# Mutating a minibinder against the B subunit of protein phosphatase 2A

The target was the 55 kDa regulatory subunit B of serine/threonine-protein phosphatase 2A.

Target sequence, possibly a single domain: MDTEGPIEPDQTFEPVDQITWKFNQVKGNIDADVHTEADVISCVEFSHDGEYLATGDKGGRVVIFQRDQSGKNTVYSAFQSHEHEFDYLKSLEIDEKINQIRWLKKKNAANFILSTNDKTIKLWKMSE

Starting binder: MSKKEKELKKEIKEVLSQLFDNDARFILEFTGTFKDKKGKKRITIIAVLIDNEDMKVYIREYSKDLDPVKIYQSILKFLKEVLEELKKEKKQ

This is the structural model for those sequences.
Amino acid sequence: MDTEGPIEPDQTFEPVDQITWKFNQVKGNIDADVHTEADVISCVEFSHDGEYLATGDKGGRVVIFQRDQSGKNTVYSAFQSHEHEFDYLKSLEIDEKINQIRWLKKKNAANFILSTNDKTIKLWKMSE
Amino acid sequence: MSKKEKELKKEIKEVLSQLFDNDARFILEFTGTFKDKKGKKRITIIAVLIDNEDMKVYIREYSKDLDPVKIYQSILKFLKEVLEELKKEKKQ
């Protein structure tokens, strides 16, 4: 799954010559209790409107953060997207690591996310 | 993604690798503020995933109607300035 497509010809960009940058937050970095390989974050993706930030990890989990009014991200939802599997035909274990996340364009009130590991793509509906 | 965008992302990754040591698994968020043509205050946000064990840096940006190349150029300049300031302090 590739990045965003090219900008349409008639669309113009806002000028950005004078952006002031601040480092505001560090997320997903510190769980002082447990640090395992499964907790390693393997991908991130903003929702199309920028309200949500989805993360995937090597343990097959997806965590979705929502930015609050102060600009901080808080956990909105978390779920096990992919599980460890065994492919009996190939005698291979199938890793649950999340390789990629894509947000579908919103056509109604619901948000949809695709998540993938090495084998399968799953579609998730965010309700709430 | 344009060839220019790819080059800028690579440079940003190199500067970030010099700014942040190993032993950390985290997402950084940089918030950029600016004023648009109408004088209205606007923001843009860049999230960077750093996985020091693999030395991977992933850059994702939220850029509503903004030119990604200009945003990457702006944050790269900022990060280089931070890096230069750190080098001066080490010499003192």
């Amino acid at each position: 799954m590739d990045t965003e497509g090219p900008i349409e010809p008639d669309q113009t960009f806002e000028p950005v010559d004078q952006i002031t940058w601040k480092f505001n937050q560090v997320k997903g970095n510190i769980d002082a209790d447990v640090h395992t390989e499964a907790d390693v974050i393997s991908c991130v993706e903003f929702s199309h409107d920028g309200e949500y930030l989805a993360t995937g990890d090597k343990g097959g989990r997806v965590v979705i953060f929502q930015r609050d009014q102060s600009g901080k991200n808080t956990v909105y939802s978390a779920f096990q997207s992919h599980e460890h599997e065994f492919d009996y035909l190939k005698s291979l274990e199938i890793d649950e690591k999340i390789n990629q996340i894509r947000w579908l364009k919103k056509k109604n009130a619901a948000n949809f996310i695709l998540s993938t590991n090495d084998k399968t793509i799953k579609l998730w509906k965010m309700s709430e | 993604m344009s060839k220019k965008e790819k080059e800028l992302k690579k440079e940003i990754k190199e500067v970030l690798s010099q700014l942040f040591d190993n032993d950390a698994r985290f997402i950084l968020e940089f918030t950029g503020t600016f004023k648009d043509k109408k004088g209205k205050k606007r923001i843009t946000i860049i999230a960077v995933l750093i996985d020091n064990e693999d030395m991977k840096v992933y850059i994702r940006e939220y850029s509503k109607d903004l030119d990604p190349v200009k945003i990457y150029q702006s944050i790269l300049k900022f990060l280089k300035e931070v890096l230069e300031e750190l080098k001066k302090e080490k010499k003192q």

No affinities were measured, and every structure and outcome here is a computed prediction.

1. The first candidate changed the binder's asparagine 22 to glycine and isoleucine 45 to tyrosine. Asn22, in a loop, had no steady contact, while Ile45, on strand 2, lay against target Phe46 and Arg67. Predicted binding was far weaker than for the starting design, which remained the running best. No reliable complex emerged, and neither mutation could be blamed individually.

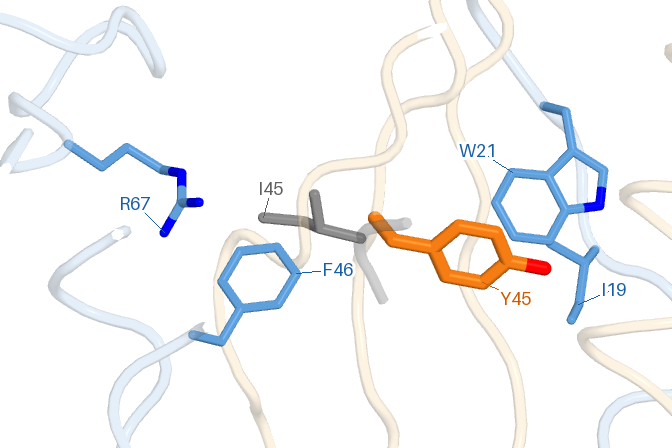
Isoleucine 45 to tyrosine on the earlier pose, with the old side chain gray, the new one orange, and target Ile19, Trp21, Phe46 and Arg67 blue. The close-ups each come from a single predicted structure, whose polar contacts are dashed; the description keeps to bonds found in a majority of the models.

2. Alanine 47 to valine was paired with isoleucine 71 to alanine. Ala47, on strand 2, touched target Phe46 and Leu53, and Ile71, on helix 2, touched target Trp21. The candidate scored below the running best, with an uncertain pose. Crowding at 47 or lost cover over the tryptophan could each explain that.

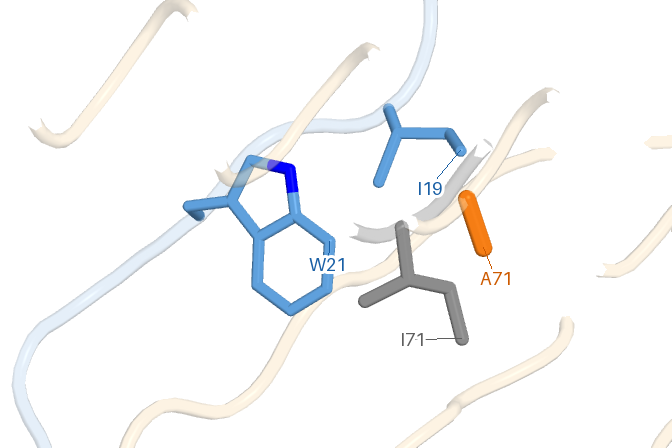
Isoleucine 71 to alanine, near target Ile19 and Trp21.

3. Next came threonine 31 to serine, on strand 1. Thr31 paired backbones with target Lys22 and hydrogen-bonded to target Asn24. Predicted binding was essentially unchanged, and the mutation was not kept. Serine preserved both interactions, suggesting that the methyl group mattered little.

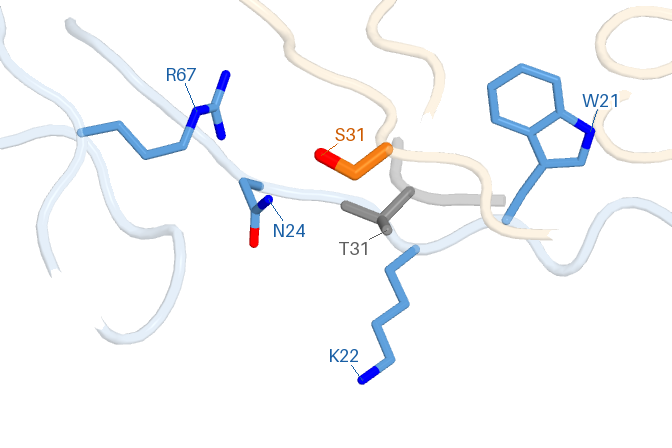
Threonine 31 to serine, with target Trp21, Lys22, Asn24 and Arg67.

4. Serine 2 to threonine altered a residue near the binder's amino terminus that had no steady target contact. This scored level with the running best and was set aside. Threonine made no lasting contact either, which probably explains the indifference.

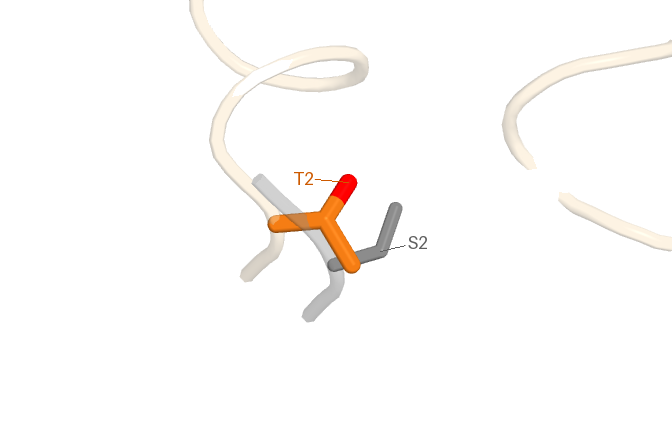
Serine 2 to threonine, with no target residue close enough to draw.

5. Phenylalanine 30 to tryptophan enlarged a strand 1 ring that rested on target Trp21 and Phe23. Predicted binding fell far below that of the running best. The binder could no longer be placed reliably, perhaps because the indole was too bulky for this aromatic cluster.

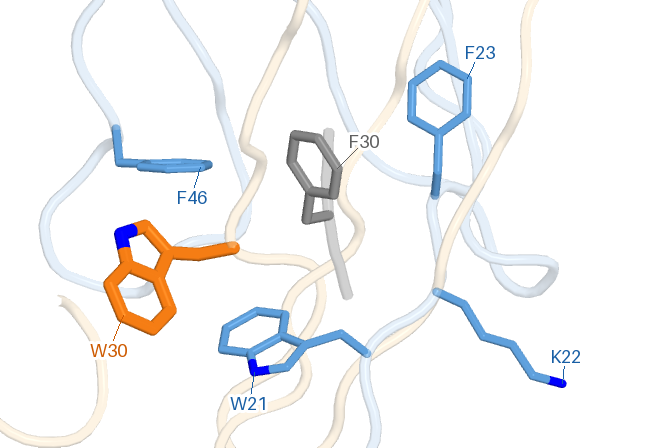
Phenylalanine 30 to tryptophan on the earlier pose, with target Trp21, Lys22, Phe23 and Phe46.

6. This candidate combined glutamate 29 to glutamine with aspartate 54 to tyrosine. Glu29, on strand 1, paired backbones with target Asn24, hydrogen-bonded to target Asn73 and formed a salt bridge with target Arg67. Asp54, in a loop, formed another with target Lys58. The candidate scored far below the running best and gave no trustworthy pose. Removing two acids that faced positive charges was a plausible cause, though their shares were unknown.

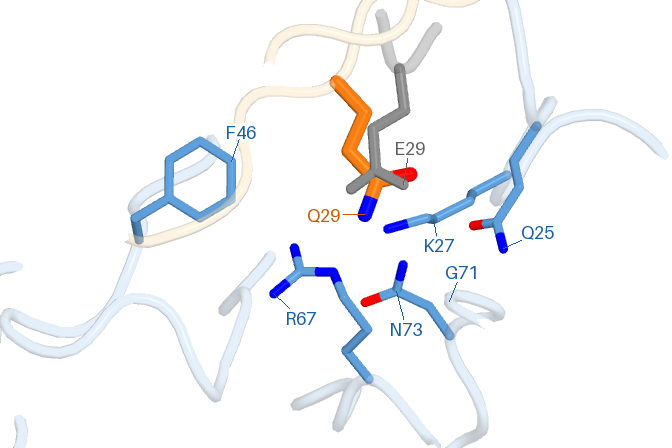
Glutamate 29 to glutamine on the earlier pose, with target residues including Phe46, Arg67 and Asn73.

7. Arginine 25 to tyrosine replaced a strand 1 side chain lying against target His35 and Val40. Predicted binding was much weaker, and no dependable pose was found. A rigid, neutral ring may be a poor substitute for a flexible cation so near the target's acidic Glu37 and Asp39.

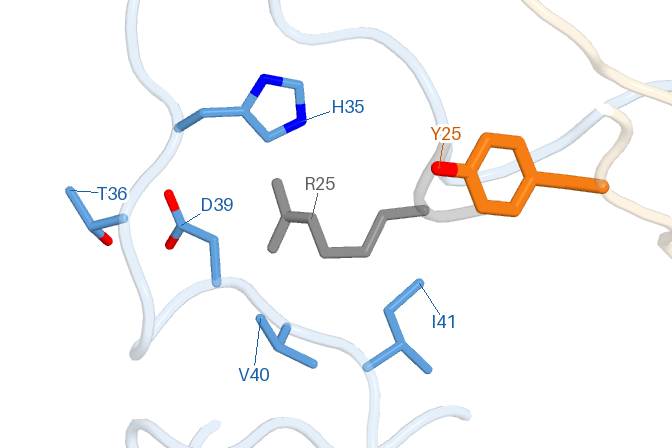
Arginine 25 to tyrosine on the earlier pose, with target residues including His35, Asp39 and Val40.

8. Glutamate 29 to alanine came with serine 74 to valine. Glu29 held the salt bridge to target Arg67, while Ser74, on helix 2, touched target Ile19 and Trp21 and hydrogen-bonded to the latter. The pair scored far below the running best, leaving the pose unresolved. Neither new side chain can hydrogen-bond, so either loss might have mattered.

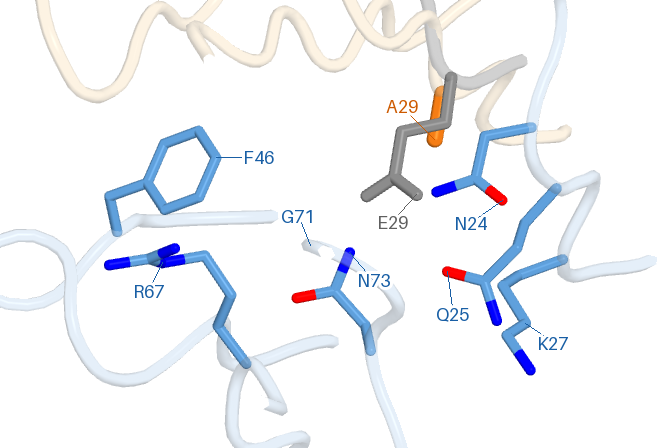
Glutamate 29 to alanine, with target residues including Asn24, Arg67 and Asn73.

9. Two mutations went in together, glutamate 29 to tryptophan and phenylalanine 78 to tryptophan. Glu29 engaged target Asn24, Arg67 and Asn73, and Phe78, on helix 2, leaned on target Trp21. Predicted binding was far weaker, with no credible complex. The missing charge, or extra bulk at either site, could have been responsible.

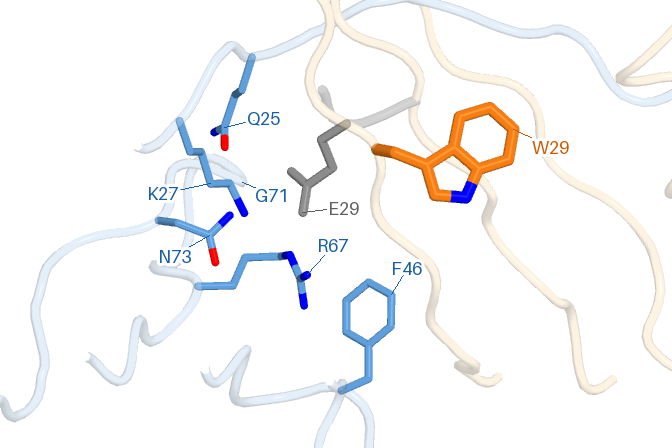
Glutamate 29 to tryptophan on the earlier pose, with target residues including Phe46, Arg67 and Asn73.

10. Glutamate 29 to methionine was tried alone, exchanging the partner of target Arg67 and Asn73 for a neutral chain of similar length. It scored below the running best, and its pose was uncertain. With no second mutation involved, this was the clearest hint that the carboxylate itself mattered.

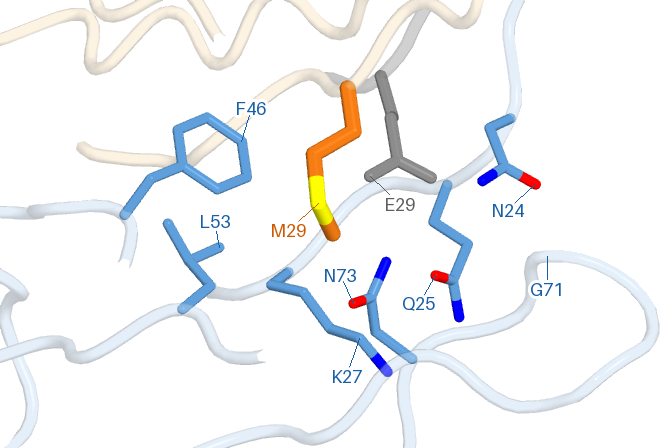
Glutamate 29 to methionine, with target residues including Asn24, Phe46 and Asn73.

11. Tyrosine 62 to valine was combined with lysine 70 to phenylalanine. Tyr62, on strand 3, lay across target Phe46, His48, Asp49 and Gly50 and hydrogen-bonded to the Asp49 backbone. Lys70, on helix 2, had no steady contact. Predicted binding was stronger, and this became the running best. Val62 made no lasting contact here, but Phe70 settled against target Val16, Gln18 and Ile19. Covering that largely nonpolar patch may have outweighed the lost tyrosine contacts, although the mutations were not separated.

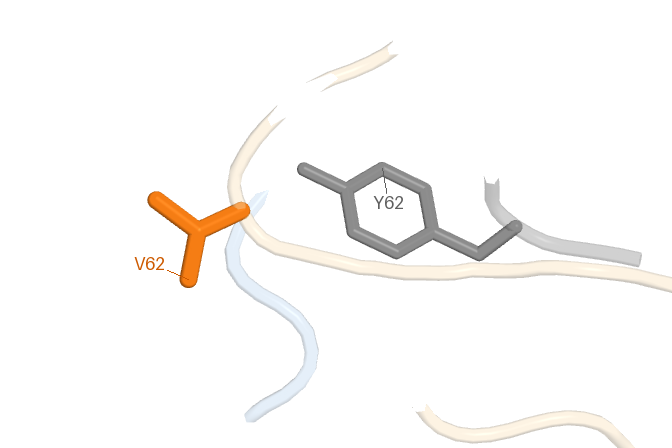
Tyrosine 62 to valine, with the old binder laid onto the new pose and no target residue close enough to draw.

12. Threonine 44 to alanine trimmed a strand 2 residue in contact with target Trp21. The candidate scored below the new running best. Alanine only grazed the indole, and binder Phe34, Asp65 and Pro68 lost contacts with the target's Phe13–Val16 stretch. The smaller side chain probably gave that region less support.

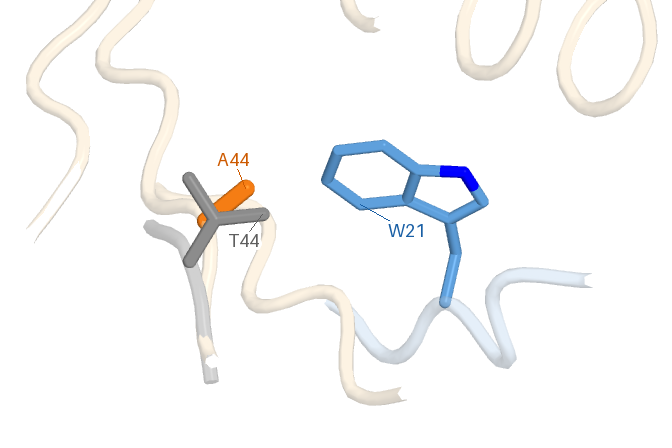
Threonine 44 to alanine, beside target Trp21.

13. Aspartate 67 to glutamate accompanied phenylalanine 78 to isoleucine. Asp67, in a loop, touched target Phe13, and Phe78 touched target Trp21. Predicted binding was far weaker, and the binder had no well-defined placement. Losing the ring beside the tryptophan was one possible cause, but the longer acid could not be excluded.

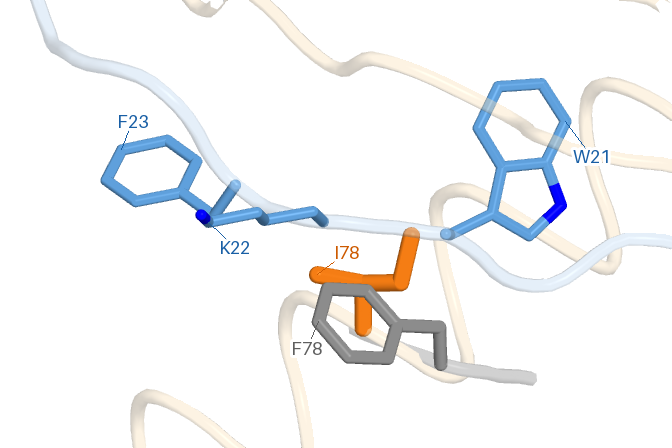
Phenylalanine 78 to isoleucine, with target Trp21, Lys22 and Phe23.

14. This candidate made glutamate 29 to lysine and phenylalanine 30 to lysine. Glu29 by now bonded to target Gln25 as well as Asn24, Arg67 and Asn73, and Phe30 still met target Trp21 and Phe23. It scored far below the running best, without a reliable pose. One lysine would presumably repel Arg67, and the other would put a charge among aromatic rings.

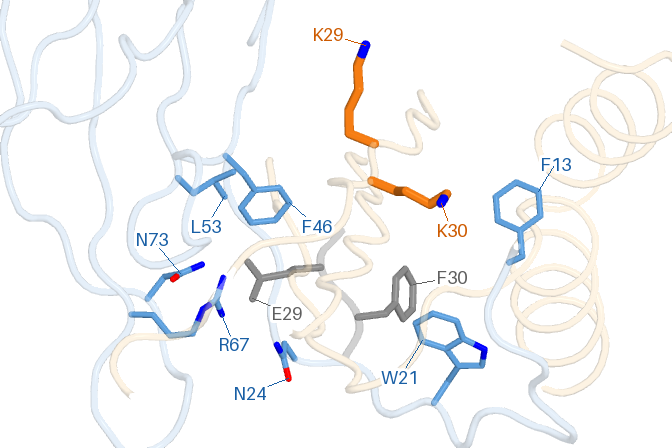
Glutamate 29 to lysine and phenylalanine 30 to lysine on the earlier pose, with target residues including Trp21, Phe46 and Arg67.

15. Aspartate 67 to threonine was paired with phenylalanine 70 to histidine. Asp67 touched target Phe13, while Phe70 covered target Val16, Gln18 and Ile19. Predicted binding was weaker. Thr67 had no steady contact, and His70 only brushed target Pro15 and Val16. Binder Lys77 gained a salt bridge to target Asp17, apparently too little to compensate. The result fitted a preference for a nonpolar ring at 70 without isolating it.

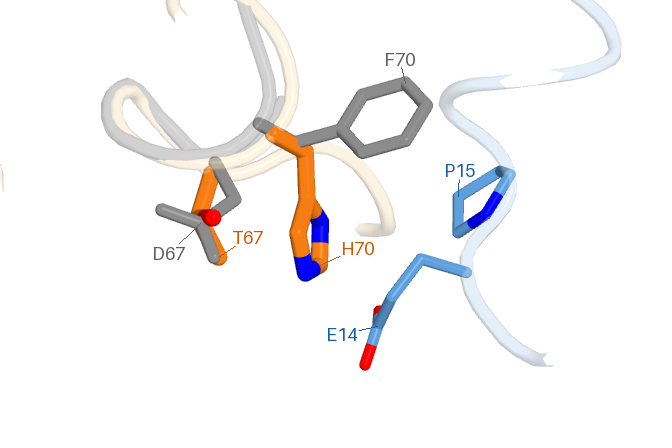
Phenylalanine 70 to histidine and aspartate 67 to threonine, with the old binder laid onto the new pose near target Glu14 and Pro15.

16. Isoleucine 45 to tyrosine returned, this time alone, at the position facing target Phe46 and Arg67. The candidate scored above the running best and replaced it. Tyr45 kept both partners, and binder Phe30 and Phe78 gained contact with target Lys22. An aromatic ring plausibly suits both a phenyl ring and a guanidinium group. The first candidate's drop may therefore have come from Gly22, or from the different background, which still had Tyr62 and Lys70.

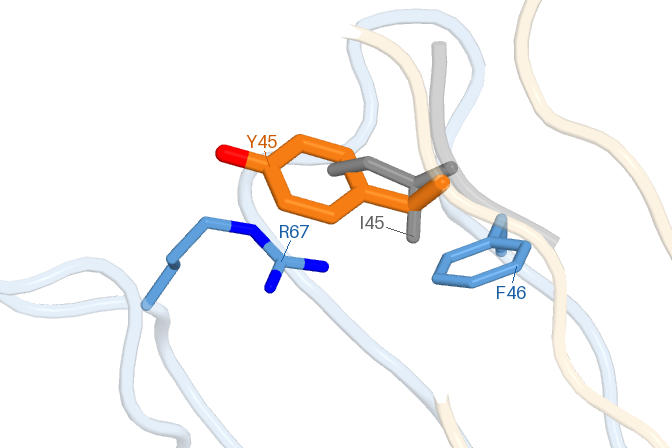
Isoleucine 45 to tyrosine, with target Phe46 and Arg67.

17. Threonine 31 to serine was tried on this background, where Thr31 paired backbones with target Lys22 and also rested against it. Predicted binding hardly moved, and the running best stood. Serine lost the packing but kept the backbone bond, which again seemed to be what counted.

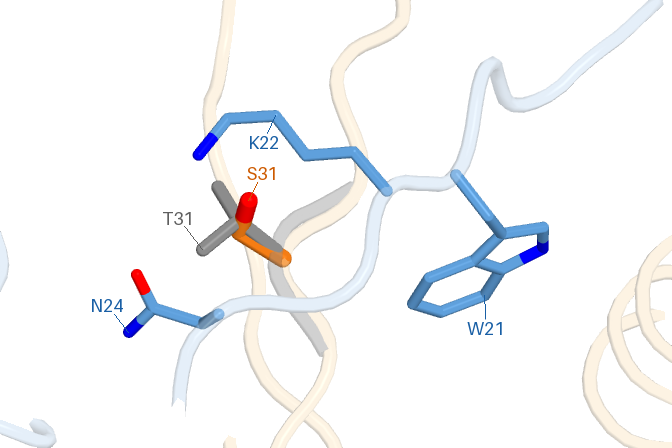
Threonine 31 to serine, with target Trp21, Lys22 and Asn24.

18. Isoleucine 27 to leucine came with phenylalanine 78 to tyrosine. Ile27, on strand 1, paired backbones with target Lys27 and touched target Ile41, Val44 and Thr55. Phe78 touched target Trp21 and Lys22. Predicted binding was stronger, making this the running best. Leu27 kept the backbone bond and lay against Lys27 and Val44, while Tyr78 stayed on Trp21. Binder Asp51 and Asp54 gained salt bridges to target Lys58. A small shift in seating may have helped, but the contacts did not single out either mutation.

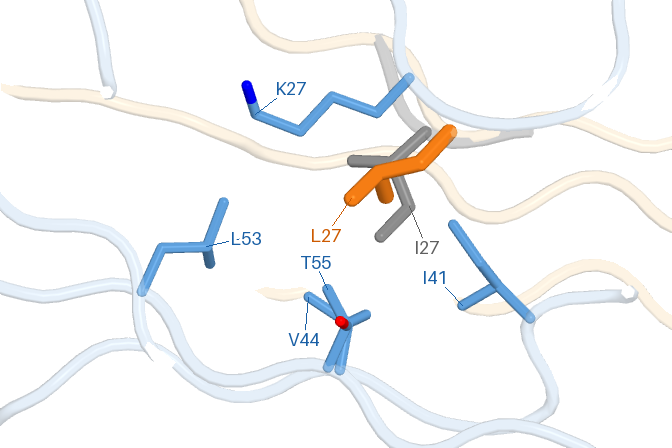
Isoleucine 27 to leucine, with target Lys27, Ile41, Val44, Leu53 and Thr55.

19. Phenylalanine 26 to arginine replaced a strand 1 ring resting on target Val26. This scored below the running best. Arg26 only skimmed target Gln25, and binder Asp54 lost its salt bridge to target Lys58. A charged side chain was probably poor cover for the valine.

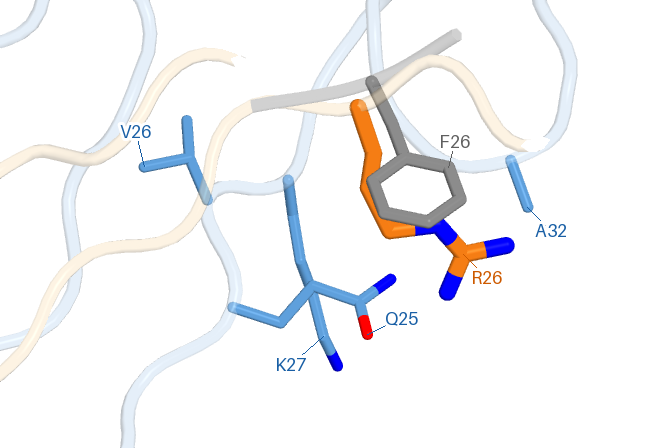
Phenylalanine 26 to arginine, with target Gln25, Val26, Lys27 and Ala32.

Candidate 18 was the best overall, with a confidently modelled interface and far stronger predicted binding than the start. It carried isoleucine 27 to leucine, isoleucine 45 to tyrosine, tyrosine 62 to valine, lysine 70 to phenylalanine and phenylalanine 78 to tyrosine.

Final binder: MSKKEKELKKEIKEVLSQLFDNDARFLLEFTGTFKDKKGKKRITYIAVLIDNEDMKVYIREVSKDLDPVFIYQSILKYLKEVLEELKKEKKQ

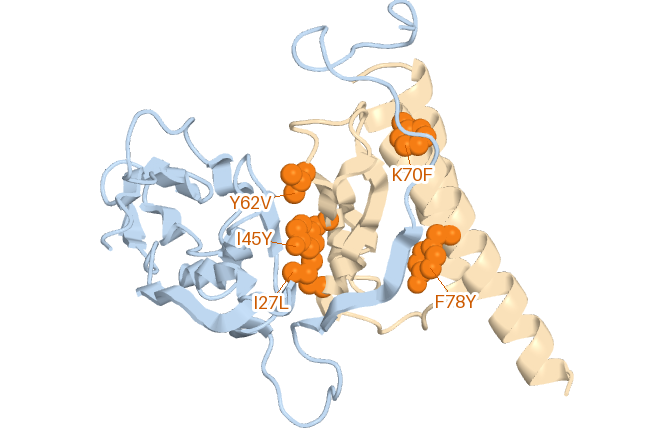
The final complex, with the target pale blue, the binder pale orange and the mutated side chains as orange spheres.

The predictions favored a binder whose first strand paired with the target between Thr20 and Lys27, with nonpolar cover on the neighboring side chains. Target Trp21 was central, surrounded by binder Phe30, Ile46, Ile71, Ser74, Ile75 and Tyr78. Binder Phe26 suited target Val26, and Tyr45 suited target Phe46 and Arg67. Phe70 beside target Ile19 was also favored, though it arrived only with Val62, which in the final model touched target Phe46, Asp49 and Gly50.

Among charged residues, the predictions favored binder Glu29 facing target Arg67 and Arg25 near target Glu37, and the best model placed Asp51 and Asp54 against target Lys58. Serine and threonine served equally at binder positions 2 and 31. The changes to avoid, on these predictions, were replacing Glu29 or putting tryptophan at 30, tyrosine at 25, arginine at 26 or alanine at 44. Mutations that scored lower only in pairs remained less certain, as Tyr45 showed.